# A helical minibinder against an Undibacterium glutaredoxin

The target was a glutaredoxin from Undibacterium, possibly one domain of it: MRNLLVLLLIVGAAWYWKKGYGKNDISFDKTGSPTVVLFTAPQCGEHCQISVRFLRERGVPFEEKQVVLEDDNDSNTKLWKKYSSGQLPVTLIGNEKIMGNSKWDMIAALGQNFGDQYFTQAERTYFKKHFQADGKPKVALYGTDWCPSCAQLRTDFKDSQIDFVDIDVEKSGEFNQMTRVMEIPGYPATWFGYTRVHGTSIGDVKRAMSP

The starting design was a 75-residue minibinder: MKMTIDKLLDRLYQQVVELGTLEEAIEARRLIKKMKKEIENGDFDIEKYKKKFAKFSPGYSSYFEMLEILLKEAA

The site on the target comprised W146 in a loop, P148 and S149 in the adjoining helix, E170 in another loop, a helical face bearing F175, N176, T179 and R180, and the loop from E183 to Y187. The binder met it mainly with helices 1 and 4. All structures and binding outcomes described here were computed, not measured. Each mutant was compared with the parent sequence, the best design up to that point.

## The surfaces around W146 and P185

With M to D at position 66, in binder helix 4, the predicted interface was far worse than that of the parent sequence. M66 had packed against target W146 and P148. Aspartate kept P148 and hydrogen-bonded to the side chain and backbone of S149, but lost W146, as did binder Y63. The new polar bonds, and new contacts from binder K7 and R11, apparently could not compensate for the lost nonpolar cover on the tryptophan.

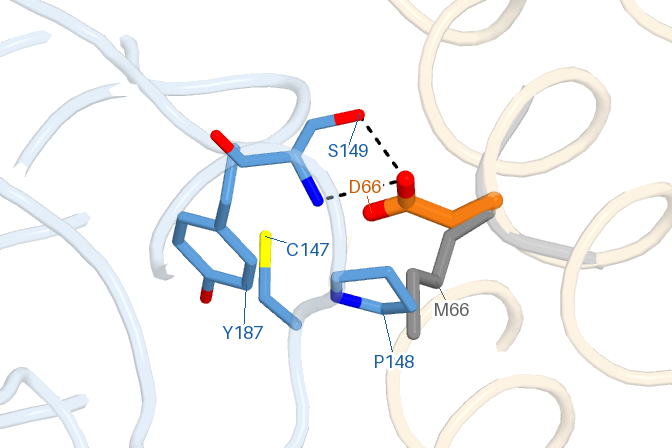
M to D at position 66 near target C147, P148, S149 and Y187, with the old binder laid onto the new pose, the old side chain gray, the new one orange and target residues blue. Throughout, dashed lines are the polar contacts of just the one model drawn; some don't hold up in repeat predictions, and the text doesn't count them.

The mutant carrying L to T at position 19, in helix 1, was predicted to bind much as before. Leucine had touched target T179, E183, I184 and P185, and threonine retained all but E183. A smaller, partly polar side chain seemed sufficient here.

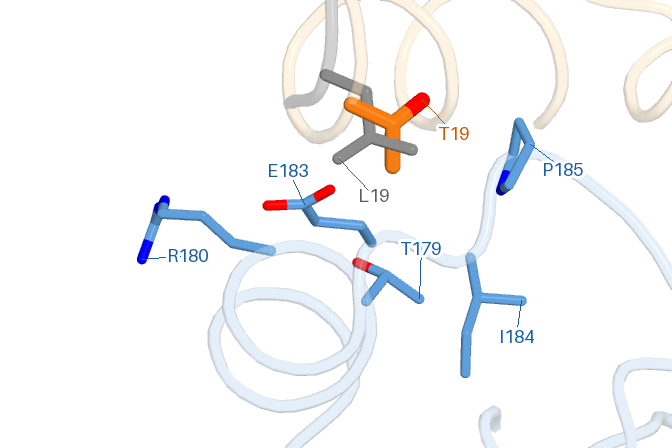
L to T at position 19, with target T179, R180 and E183 to P185.

The replacement of Q to I at position 15, also in helix 1, was neutral for predicted affinity. Glutamine had lain against target F175 and P185 and hydrogen-bonded to Y187 and the I184 backbone. Isoleucine gave up both bonds, kept the packing and reached T179, while binder Y63 gained a hydrogen bond to Y187. These changes may have balanced out.

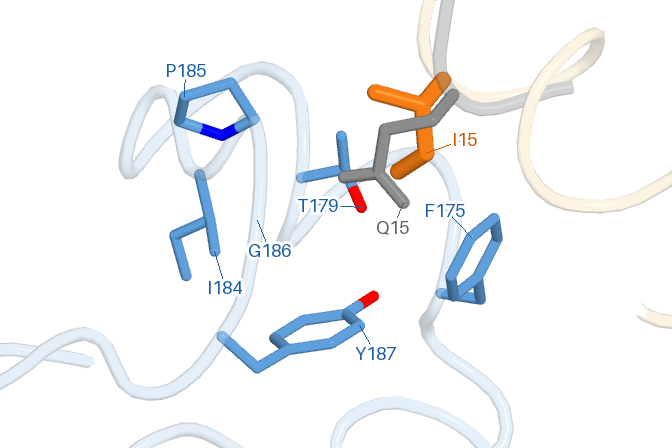
Q to I at position 15, with target F175, T179 and I184 to Y187.

Placing I to S at position 69 in the parent sequence appeared unfavorable to predicted binding. Isoleucine had rested on target P148 from helix 4, whereas serine made no steady contact. It was probably too short and polar to cover the proline ring.

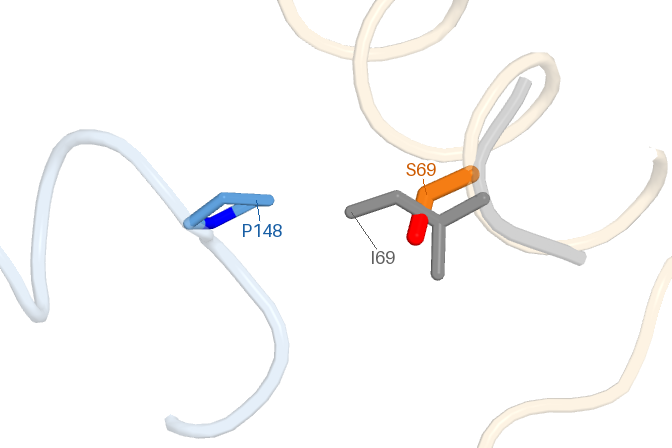
I to S at position 69, with target P148.

For Q to V at position 15, the modelled interface was better, and this mutant became the parent sequence. Valine kept target F175 and P185 without glutamine's hydrogen bonds, and binder Y63 both hydrogen-bonded to Y187 and packed against it. Isoleucine had produced that same Y63 bond without improvement, so neither the bond nor hydrophobicity alone explained the gain. The smaller valine may simply have fitted better between the two rings.

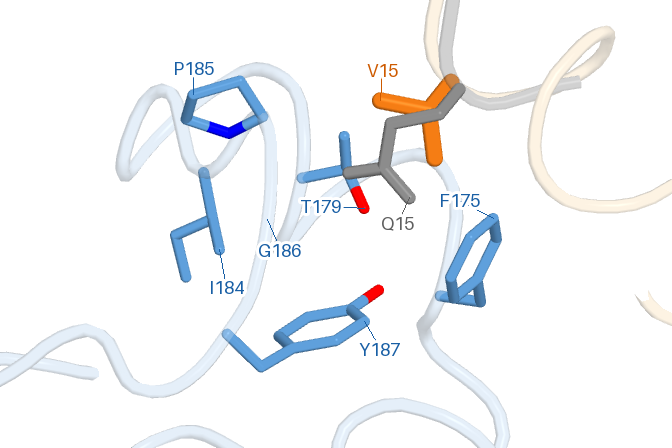
Q to V at position 15, with target F175, T179 and I184 to Y187.

## The periphery and the F175 helix

With A to G at position 54, the binder was expected to engage the target about as readily as before. This position lay in helix 3, and neither residue made steady contact with the target, consistent with the lack of effect.

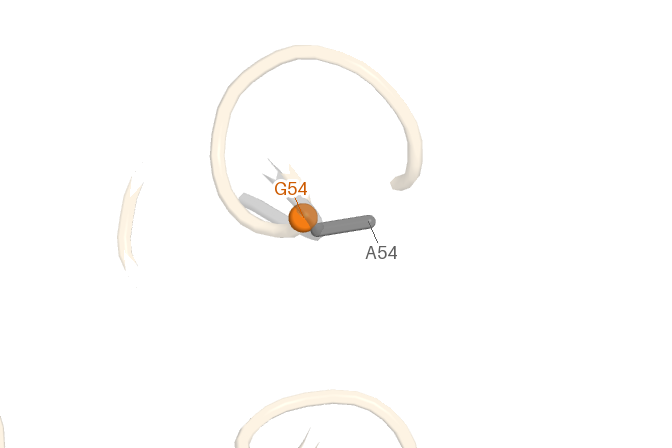
A to G at position 54, with no target residue close enough to be drawn.

The replacement of G to R at position 59, in helix 4, reduced predicted affinity. Glycine had only grazed target P185 and G186. Arginine packed against P185 but brought its positive charge near target R196, and binder E65 lost its bond to S149 while M66 lost P148. Repulsion, added bulk or both may have unsettled the helix.

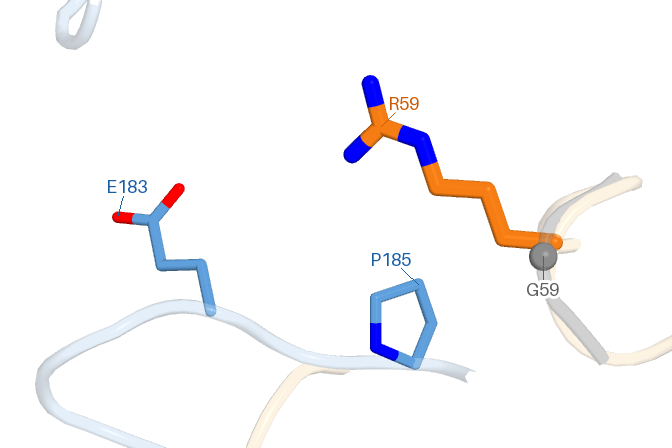
G to R at position 59, with target E183 and P185.

Introducing E to I at position 18, in helix 1, appeared favorable to computed binding, and the replacement joined V15 in the parent sequence. Glutamate had touched target N176 and T179 and formed a salt bridge with R180. Isoleucine packed against all three and added F175, although binder Y63 no longer packed on Y187. An exposed salt bridge often contributes little because water competes for both charges, and nonpolar cover of this helical face was plausibly worth more.

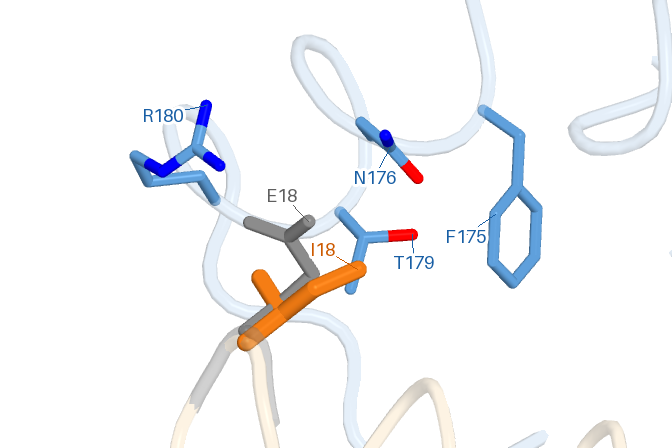
E to I at position 18, with target F175, N176, T179 and R180.

For Q to E at position 14, one turn earlier in helix 1, the predicted interface was about equal to that of the parent sequence. Glutamine had leaned on target F175, which glutamate hardly reached. This contact seemed to matter little.

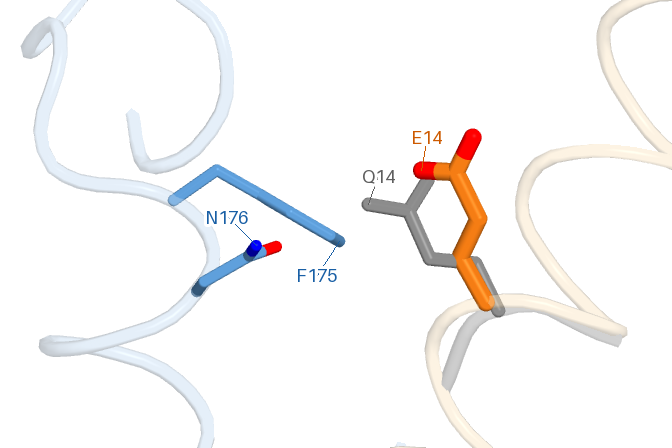
Q to E at position 14, with target F175 and N176.

## Aliphatic contacts and their neighbors

The mutant with L to K at position 19 was predicted to bind far less readily. Lysine kept leucine's contacts with target E183, I184 and P185 but lost T179, and formed no salt bridge with E183. A long, charged side chain probably suited this partly nonpolar spot poorly.

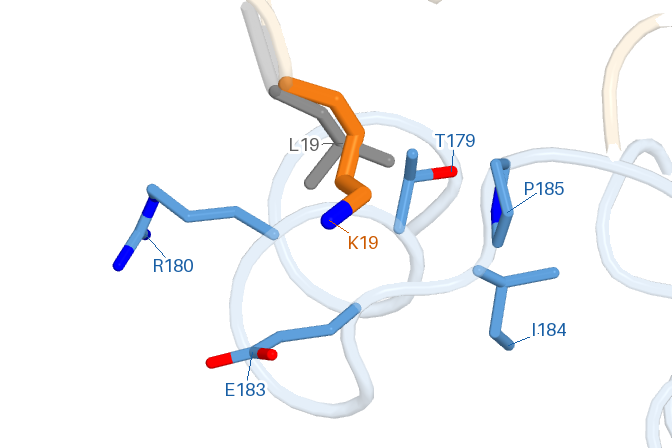
L to K at position 19, with target T179, R180 and E183 to P185.

The replacement of I to L at position 69 left predicted affinity essentially unchanged. Both isomers packed against target P148. Taken with the serine mutant, this suggested that nonpolar reach mattered more than the position of the branch.

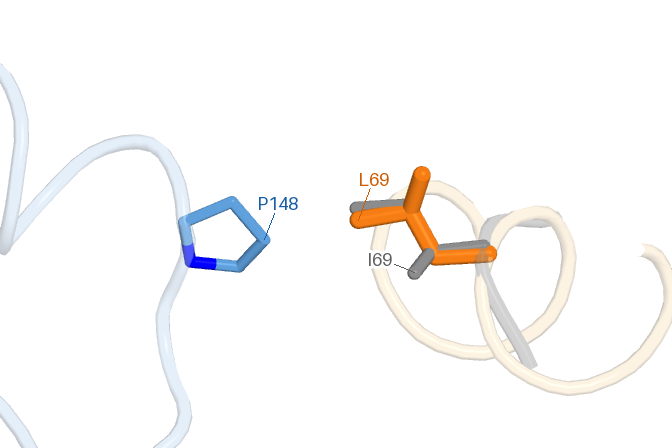
I to L at position 69, with target P148.

Putting L to F at position 8, in helix 1, appeared strongly unfavorable to modelled binding. Both residues touched target W146, and the only contact lost was between binder E65 and target P148. The contacts did not explain so large a drop, though the rigid ring may have crowded its neighbors.

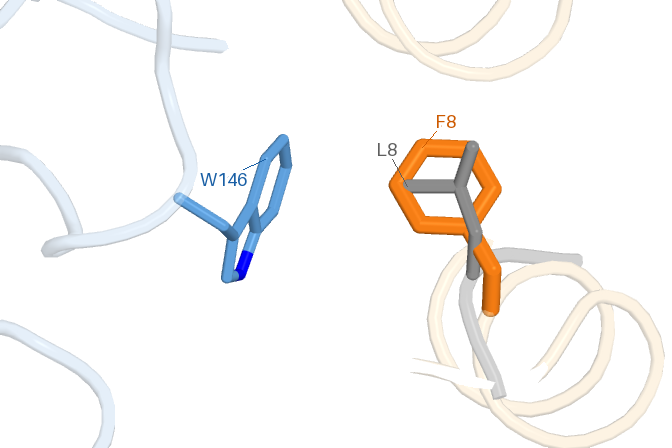
L to F at position 8, with target W146.

With E to Q at position 65, in helix 4, the computed interface was on a par with that of the parent sequence. Glutamine preserved the hydrogen bond to target S149 but no longer packed against P148. Neither that packing nor the negative charge seemed necessary.

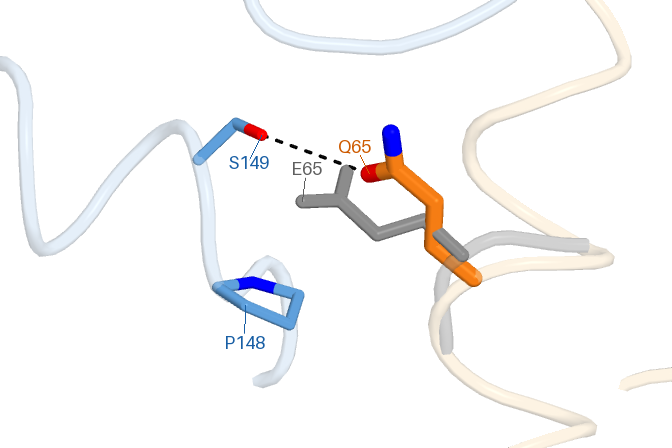
E to Q at position 65, with target P148 and S149.

The mutant bearing L to W at position 19 was expected to bind much more weakly. Tryptophan kept target E183 and P185 but lost T179 and I184, while binder M1 gained a contact with W146. The indole was probably too large to settle where leucine had. Notably, lysine and tryptophan both lost T179, which the tolerated threonine had retained in an earlier parent sequence.

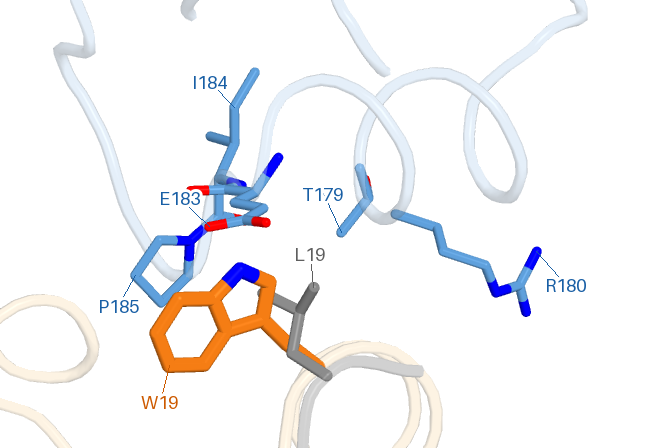
L to W at position 19, with target T179, R180 and E183 to P185.

## Helix 4 along the target loops

The replacement of S to V at position 62 had no clear effect on predicted affinity. Serine had touched target G186 and hydrogen-bonded to the Y187 backbone. Valine exchanged that bond for packing against W146, C147, G186 and Y187, and binder E65 lost its bond to S149. Wider packing apparently just offset the polar losses.

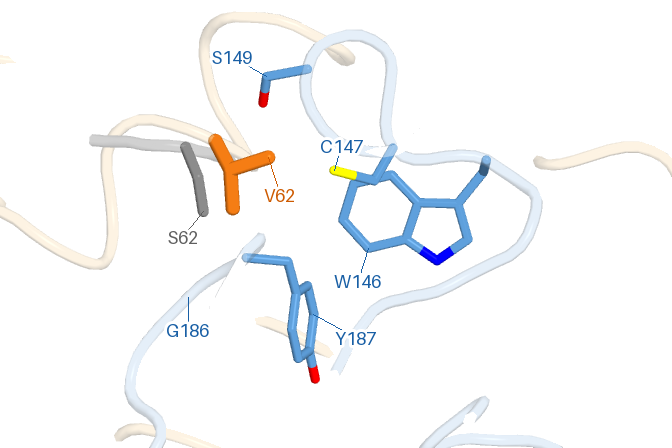
S to V at position 62, with target W146, C147, S149, G186 and Y187.

Introducing E to D at position 65 seemed inconsequential for computed binding. The shorter aspartate lost both the P148 packing and the S149 hydrogen bond, leaving no steady target contact. Even the bond that glutamine had preserved thus appeared dispensable.

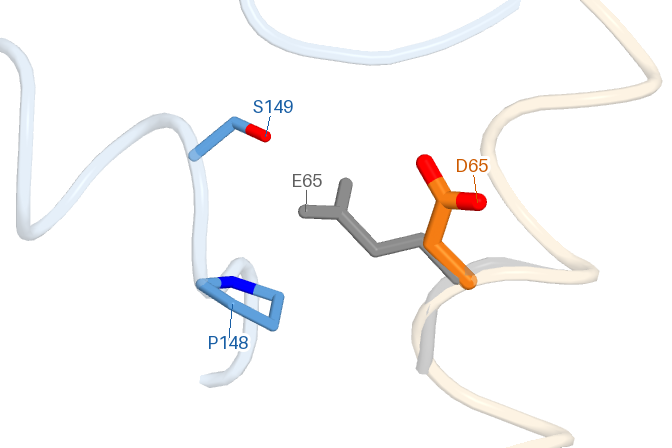
E to D at position 65, with target P148 and S149.

For G to Q at position 59, the predicted interface was worse than that of the parent sequence. Glutamine packed against target P185, where glycine had merely brushed P185 and G186. Since it was uncharged, repulsion alone could not account for the losses at this position. Both glutamine and arginine may have been too bulky for a close approach to the loop.

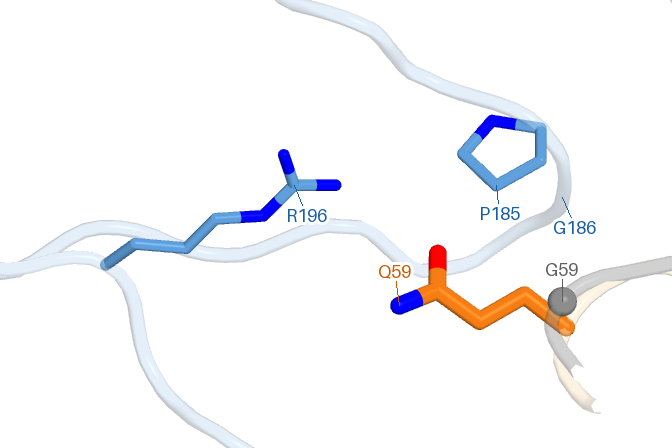
G to Q at position 59, with target P185, G186 and R196.

## What the target wants from a binder

The best design combined Q to V at position 15 with E to I at position 18. Its interface was modelled with confidence, and it was predicted to bind far better than the starting design.

Its sequence was: MKMTIDKLLDRLYQVVVILGTLEEAIEARRLIKKMKKEIENGDFDIEKYKKKFAKFSPGYSSYFEMLEILLKEAA

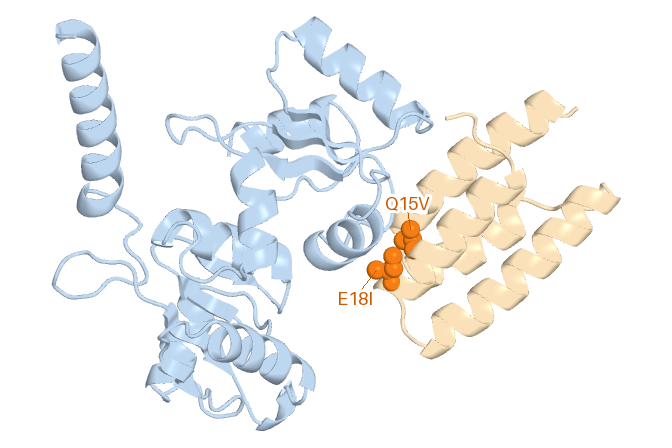
The final complex, with the target pale blue, the binder pale orange and the side chains that differ from the start as orange spheres.

The predictions favored two well-fitted nonpolar patches. In the first, binder V15, I18 and L19 covered the target surface running from F175 through T179 to P185. Valine was preferred at position 15, isoleucine over the salt-bridging glutamate at 18, and a compact residue such as leucine or threonine at 19. In the second, binder L8 and M66 lay against target W146, while M66 and either isoleucine or leucine at 69 covered P148.

Positions 14, 54, 62 and 65 tolerated the replacements tried, and the hydrogen bonds from 62 and 65 seemed optional. Binder R11, paired with target E170, and the contacting M3, Y60 and Y63 were never varied, so their importance remained untested.

The predictions argued against charge at 19 or 66, a small polar residue at 69, aromatic bulk at 8 or 19, and long side chains in place of G59. On this target they favored modestly sized nonpolar side chains that fitted closely over additional bulk or polar bonds.